Biochemist: The target is ribosomal protein S18 acetylase RimI from Bacillota: MSNIRNASNDDRTKIINLIIDMIGDKNPEKVAKQVVNDLFENNKFKTLVILEQNIVAGFSVLKRDSFEGANRVAEIVWLAIDKKFRRIGLGNKLVDYIEEYAKREDIRKLYVKTSPNNKSAVCFWIMMDYQFEARMLDFSLNNLDDYYFGKKL

The starting minibinder is: FNVDDLSPAEKRVYYRDVFDAAVETVRQILPEDYDELAAILLGQKQQLADAESPEEFDRLVKEHQ

Folding the sequences together gives this model.
């Protein structure tokens, strides 16, 4: 049975490891530790974990104030499921939870960005009823484009 | 509306229509990605259509999420 809660300091090591598995940087541990420090130190982030059988199986992060002048709009900046727990609907559950949380917080729109090369993620967001809104050319740090998807709440 | 309230037959129609709409969206909005994205979506649609029981259908839905 899955459960979603706010991340706590006890979750930092697991979240670091999930980020390490996602990024391709030369020094992924240093980068992941810095990302997690910022997630816990900056109140614009809402960090959630999903547990499967009392094991942290994934996490997601909602970021507020991502665009100057965009009132009540937020970004889902991280969504990661441990490979041992994939393909049992946990990604969908996290997104559904984030959408309901965002509605309660008077957020009117969510958006995400993903690589055009990550075809499964592109399909996931389309299936979650997110609308394609933009292709941002040469936007990521590794000279890749970003796709932007959005959903009005 | 809660998809879990649908009968097994209604779920099959609902998801068929969801995948058809997603493929059409990709064709119209992301034409240069169409071949690869449509192949993924149509493959998932076919797996659901081939499910032999409501329980297998529900498991495959979760697998694609």
């Amino acid at each position: 049975m899955s459960n979603i809660r706010n991340a706590s300091n006890d979750d930092r090591t697991k979240i670091i490891n999930l980020i390490i598995d996602m990024i391709g940087d030369k020094n992924p541990e240093k980068v992941a530790k810095q990302v997690v420090n910022d997630l816990f130190e900056n109140n614009k982030f809402k960090t959630l974990v999903i547990l499967e059988q009392n094991i942290v199986a994934g996490f997601s992060v909602l970021k507020r104030d991502s665009f100057e002048g965009a009132n009540r709009v937020a970004e889902i900046v991280w969504l990661a499921i441990d490979k041992k727990f994939r393909r049992i609907g946990l990604g969908n559950k996290l997104v559904d939870y984030i959408e309901e949380y965002a509605k309660r917080e008077d957020i009117r729109k969510l958006y995400v960005k993903t690589s055009p090369n990550n075809k499964s993620a592109v399909c996931f967001w389309i299936m979650m009823d997110y609308q394609f809104e933009a292709r941002m050319l040469d936007f990521s740090l590794n000279n890749l484009d970003d796709y932007y998807f959005g959903k009005k709440l | 509306f809660n998809v879990d309230d649908l009968s097994p037959a209604e779920k099959r129609v609902y998801y068929r229509d969801v995948f058809d709409a997603a493929v059409e969206t990709v064709r119209q909005i992301l034409p240069e990605d169409y071949d690869e994205l449509a192949a993924i979506l149509l493959g998932q649609k076919q797996q659901l259509a081939d499910a032999e029981s409501p329980e297998e259908f529900d498991r495959l839905v979760k697998e694609h999420q």

All structures and binding outcomes here are predictions, with no measurements behind them.

The first round changes binder L37, in helix 2, which packs against target K119, V122 and C123. What is the expected affinity change for L37E?

Structural biologist: A decrease, so the parent sequence stays. No reliable pose emerges, but a carboxylate probably suits this largely nonpolar patch poorly.

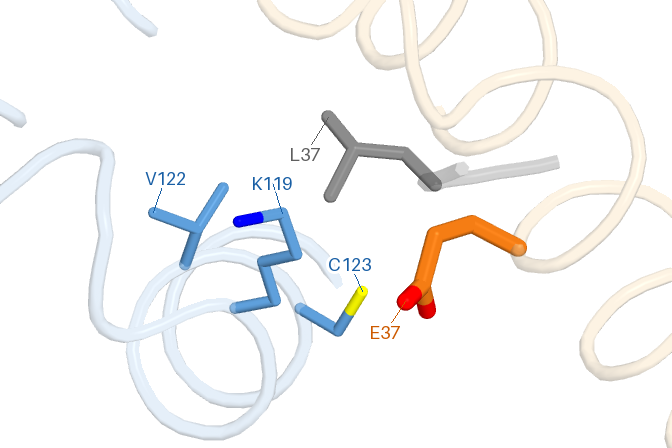
L37E beside target K119, V122 and C123, with the old side chain gray, the new one orange and target residues blue. In every panel, a dashed line is a polar contact in that particular model; the text follows the consensus of the predictions, so the two can differ.

Biochemist: Binder F19, in helix 1, rests on target M127. Before I order F19Y, is it predicted to hurt binding?

Structural biologist: No, it is predicted to help, and it joins the parent sequence. Tyrosine keeps the M127 contact, while binder E63 trades a backbone hydrogen bond to target R87 for a salt bridge. The hydroxyl may suit a partly exposed site, though the contacts don't clearly explain the gain.

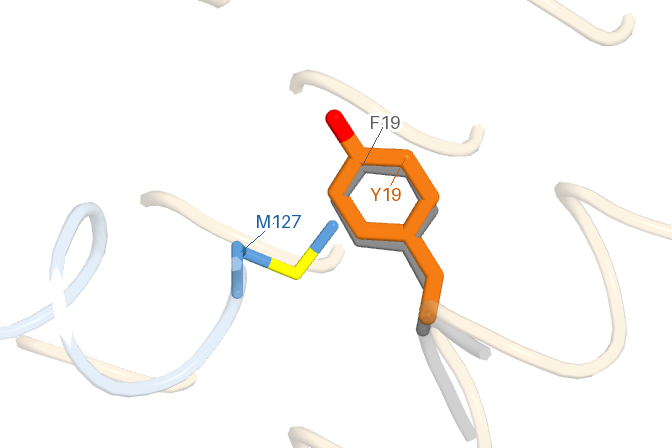
F19Y beside target M127.

Biochemist: Binder L41, in helix 2, touches target C123 and M127. Summarise the predicted consequence of L41A.

Structural biologist: Reduced binding, so leucine stays. The complex can't be modelled with confidence; alanine is probably too short to cover those two sulfur-containing side chains.

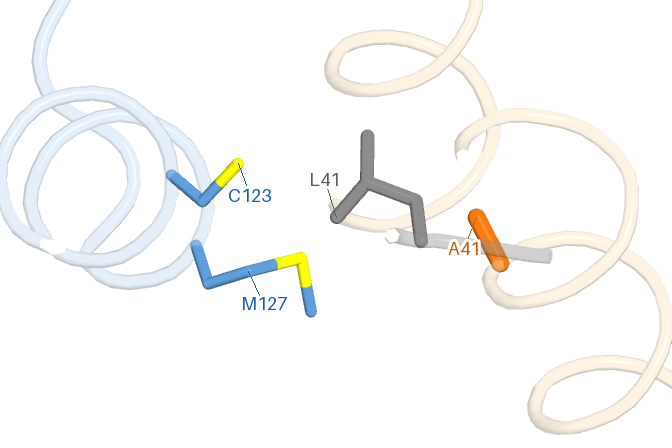
L41A beside target C123 and M127.

Biochemist: Binder F1, in the terminal loop, has no lasting target contact. Is F1M likely to harm binding?

Structural biologist: No, it is predicted to be neutral, and the parent sequence stands. Methionine makes no steady contact either, presumably why the swap matters little.

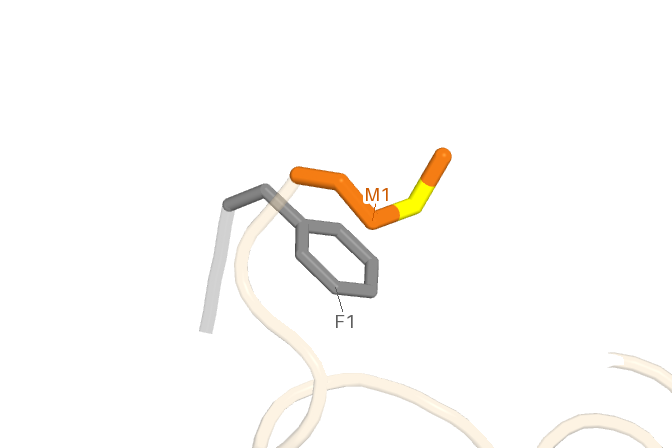
F1M, with no target residue close enough to draw.

Biochemist: Binder E32, in helix 2, forms a salt bridge with target R135. Tell me plainly whether E32D helps or harms predicted binding.

Structural biologist: Neither, really, so E32 stays. The shorter aspartate only grazes R135, which suggests that this bridge contributes little.

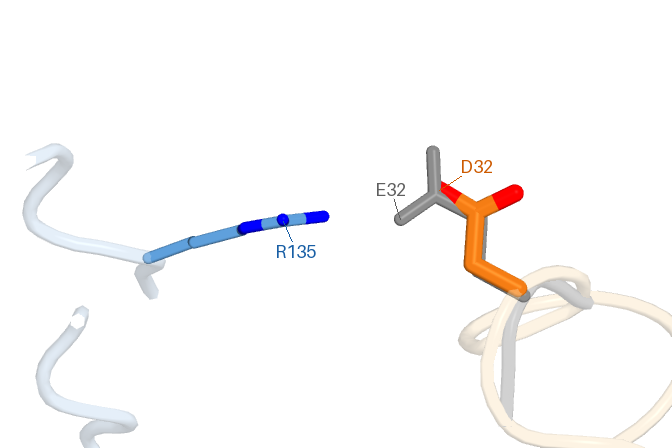
E32D beside target R135.

Biochemist: Back to binder L37, against target K119, V122 and C123. How should L37D shift the computed affinity?

Structural biologist: Sharply down, and leucine is kept. There is no trustworthy pose, but both acids fare badly despite the nearby lysine. They probably sacrifice hydrophobic packing and are costly to strip of water, with aspartate filling even less space.

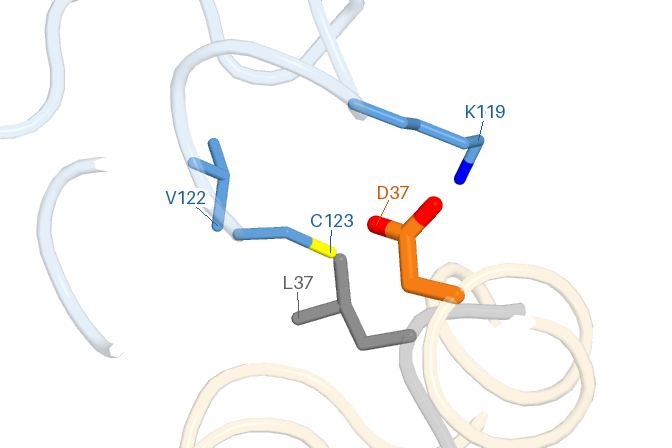
L37D beside target K119, V122 and C123.

Biochemist: Binder I40, in helix 2, lies against target K119 and C123. Before I40V goes on the order sheet, does it hurt?

Structural biologist: Yes, predicted binding suffers, so isoleucine stays. The variant's placement is uncertain. Valine is also hydrophobic and branched but has one carbon fewer, so reach seems to matter here.

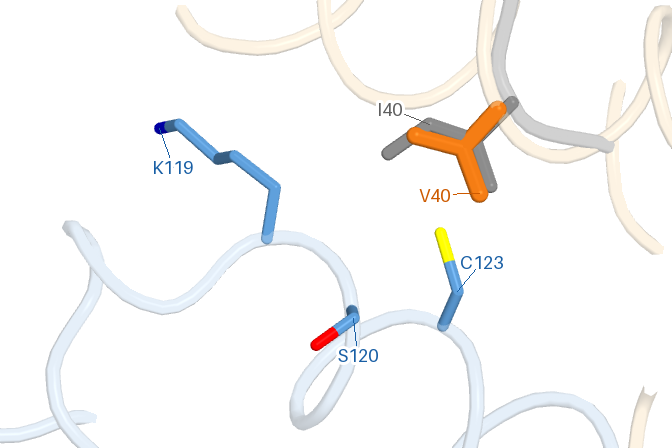
I40V beside target K119, S120 and C123.

Biochemist: Binder E63, in helix 3, meets target R87 through packing, a salt bridge and a hydrogen bond between backbones. Sum up what E63K does.

Structural biologist: Predicted binding is essentially unaltered, and E63 stays. Lysine loses the salt bridge but keeps the packing and backbone bond, so charge seems unimportant here.

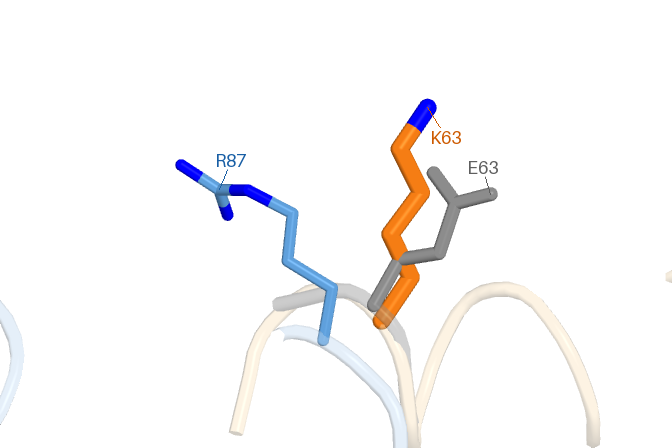
E63K beside target R87.

Biochemist: Binder I29, in helix 1, leans on target F132. Is I29S likely to be harmful?

Structural biologist: No, it is predicted to be beneficial and enters the parent sequence. Serine still touches F132, and binder T25 now packs against target I126. A smaller side chain may let helix 1 settle closer.

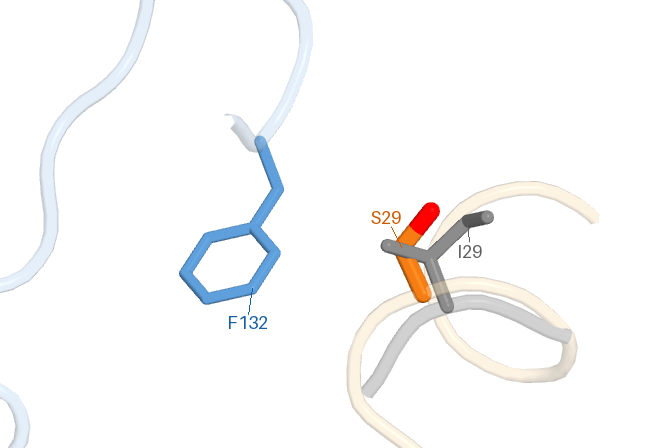
I29S beside target F132.

Biochemist: With binder S29 now against target F132, does S29D help or harm?

Structural biologist: Neither, in the predictions, so serine stays. Aspartate keeps the F132 contact. Both are compact and polar, which suggests that this position doesn't need hydrophobic bulk.

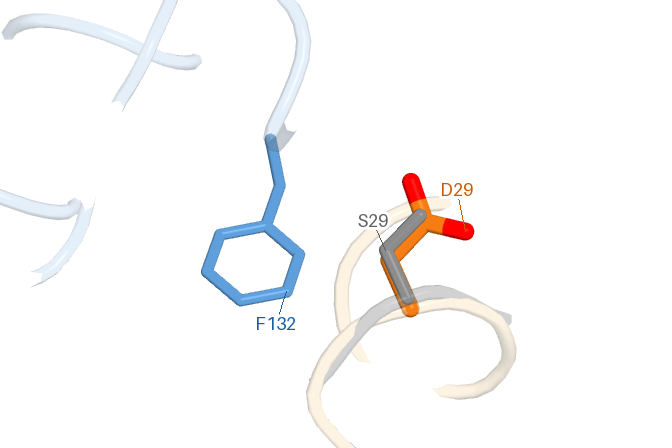
S29D beside target F132.

Biochemist: Binder R59, in helix 3, makes no consistent target contact. What affinity change is expected for R59K?

Structural biologist: None to speak of, and the parent sequence is unchanged. Lysine keeps the positive charge and likewise finds no steady partner, so the interface probably sees little difference.

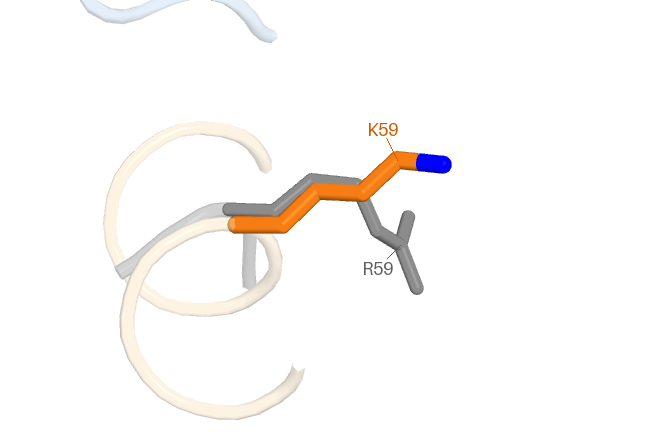
R59K, with no target residue near enough to show.

Biochemist: Binder K62, in helix 3, packs against target I88, and its backbone hydrogen-bonds to that of target G89. Before I order K62L, would it hurt binding?

Structural biologist: No, it is modelled as essentially neutral, and K62 stays. Both contacts persist. Leucine can presumably stand in for lysine's hydrocarbon stem, and the backbone bond needs neither side chain.

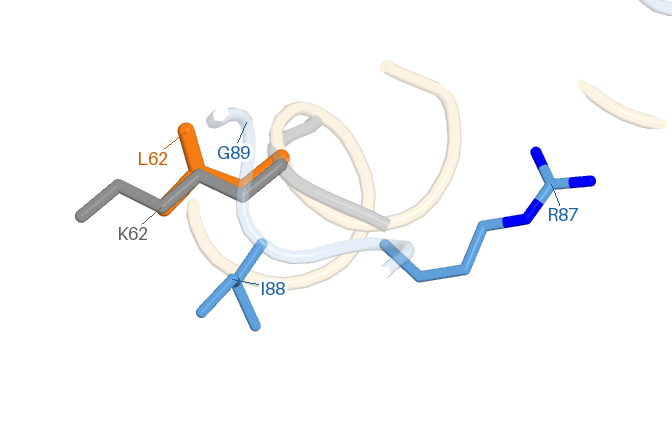
K62L beside target R87, I88 and G89.

Biochemist: Binder L30, in the loop after helix 1, sits against target F132 and Y147. Summarise the binding consequence of L30R.

Structural biologist: Greatly reduced predicted binding, so L30 remains. No dependable pose results. Arginine likely forces a long, charged side chain onto an aromatic surface that leucine fits well.

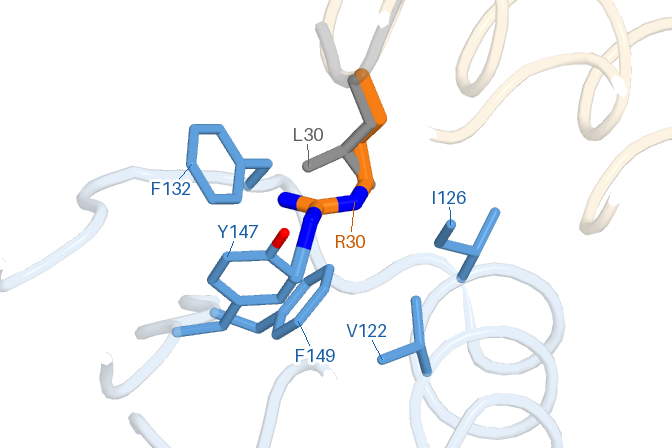
L30R beside target V122, I126, F132, Y147 and F149.

Biochemist: Binder E63 again, with its packing, backbone bond and salt bridge to target R87. Is E63Q likely to do harm?

Structural biologist: No, it is expected to be neutral, and glutamate stays. Glutamine preserves the packing and backbone bond without the bridge, again implying that the charge is dispensable.

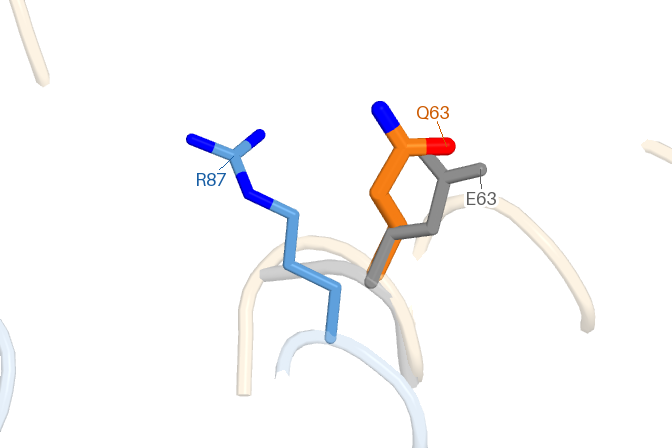
E63Q beside target R87.

Biochemist: Starting from those same contacts with target R87, tell me plainly whether E63P helps or harms the binder.

Structural biologist: It harms predicted binding severely and is not kept. Proline touches target N92 instead of R87, while binder H64 takes up R87 and binder Q65 loses N92. Proline lacks an amide hydrogen and constrains the backbone, so it probably distorts this helix end, costing the bond that lysine and glutamine preserve.

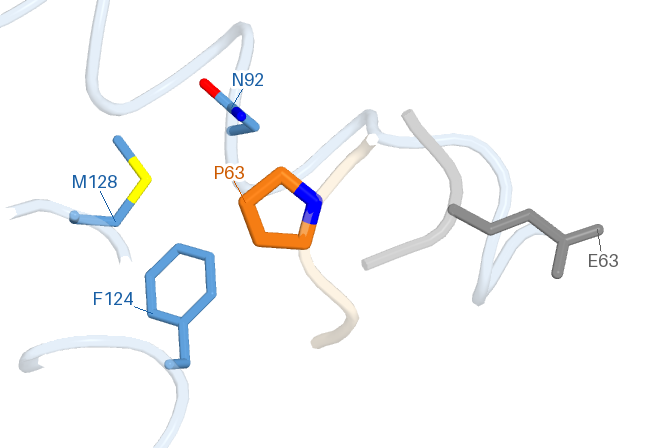
E63P, with the old binder laid onto the new pose, beside target N92, F124 and M128.

Biochemist: Binder V18, in helix 1, contacts target M127. What is the expected affinity change for V18K?

Structural biologist: A large increase, and it joins the parent sequence. Lysine still packs against M127, and adds a hydrogen bond to that residue's backbone and a salt bridge with target D129. Its stem apparently does valine's job while its amino group reaches polar partners that valine cannot use.

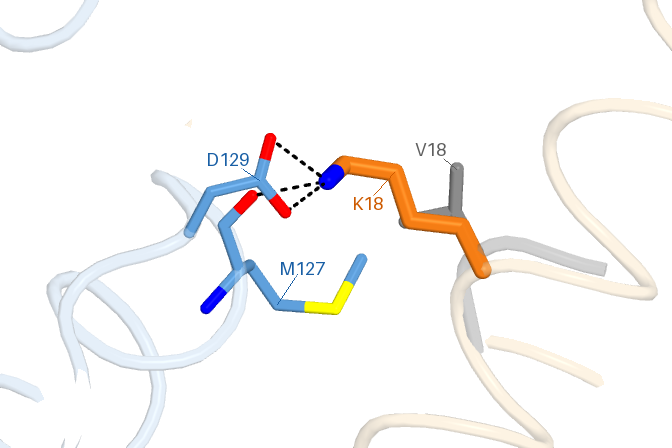
V18K beside target M127 and D129.

Biochemist: Which design ranks best overall?

Structural biologist: The V18K/F19Y/I29S variant, which has a confidently modelled interface and is predicted to bind far better than the start: FNVDDLSPAEKRVYYRDKYDAAVETVRQSLPEDYDELAAILLGQKQQLADAESPEEFDRLVKEHQ

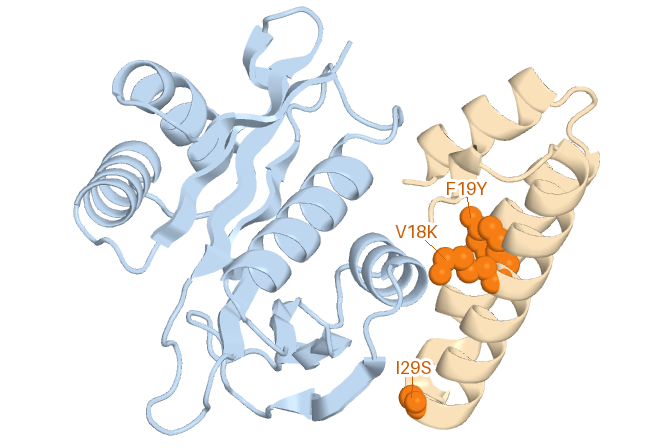
The whole final complex, with the target pale blue, the binder pale orange and the V18K/F19Y/I29S side chains as orange spheres.

Biochemist: So what does this target want from a binder?

Structural biologist: The predictions favor a hydrophobic centre: binder L30 against target F132 and Y147, and binder L37, I40 and L41 along the target helix bearing K119, V122, C123 and M127. Around that centre, they favor lysine at binder position 18 to reach target D129, tyrosine over phenylalanine at 19, and a compact polar residue at 29. At binder positions 62 and 63, packing and backbone hydrogen bonds to the target's R87 to G89 loop seem to matter more than charge. Conservative changes at binder positions 1, 32 and 59 make little difference. The predictions argue against acids at binder position 37, arginine at 30, shorter side chains at 40 or 41, and proline at 63.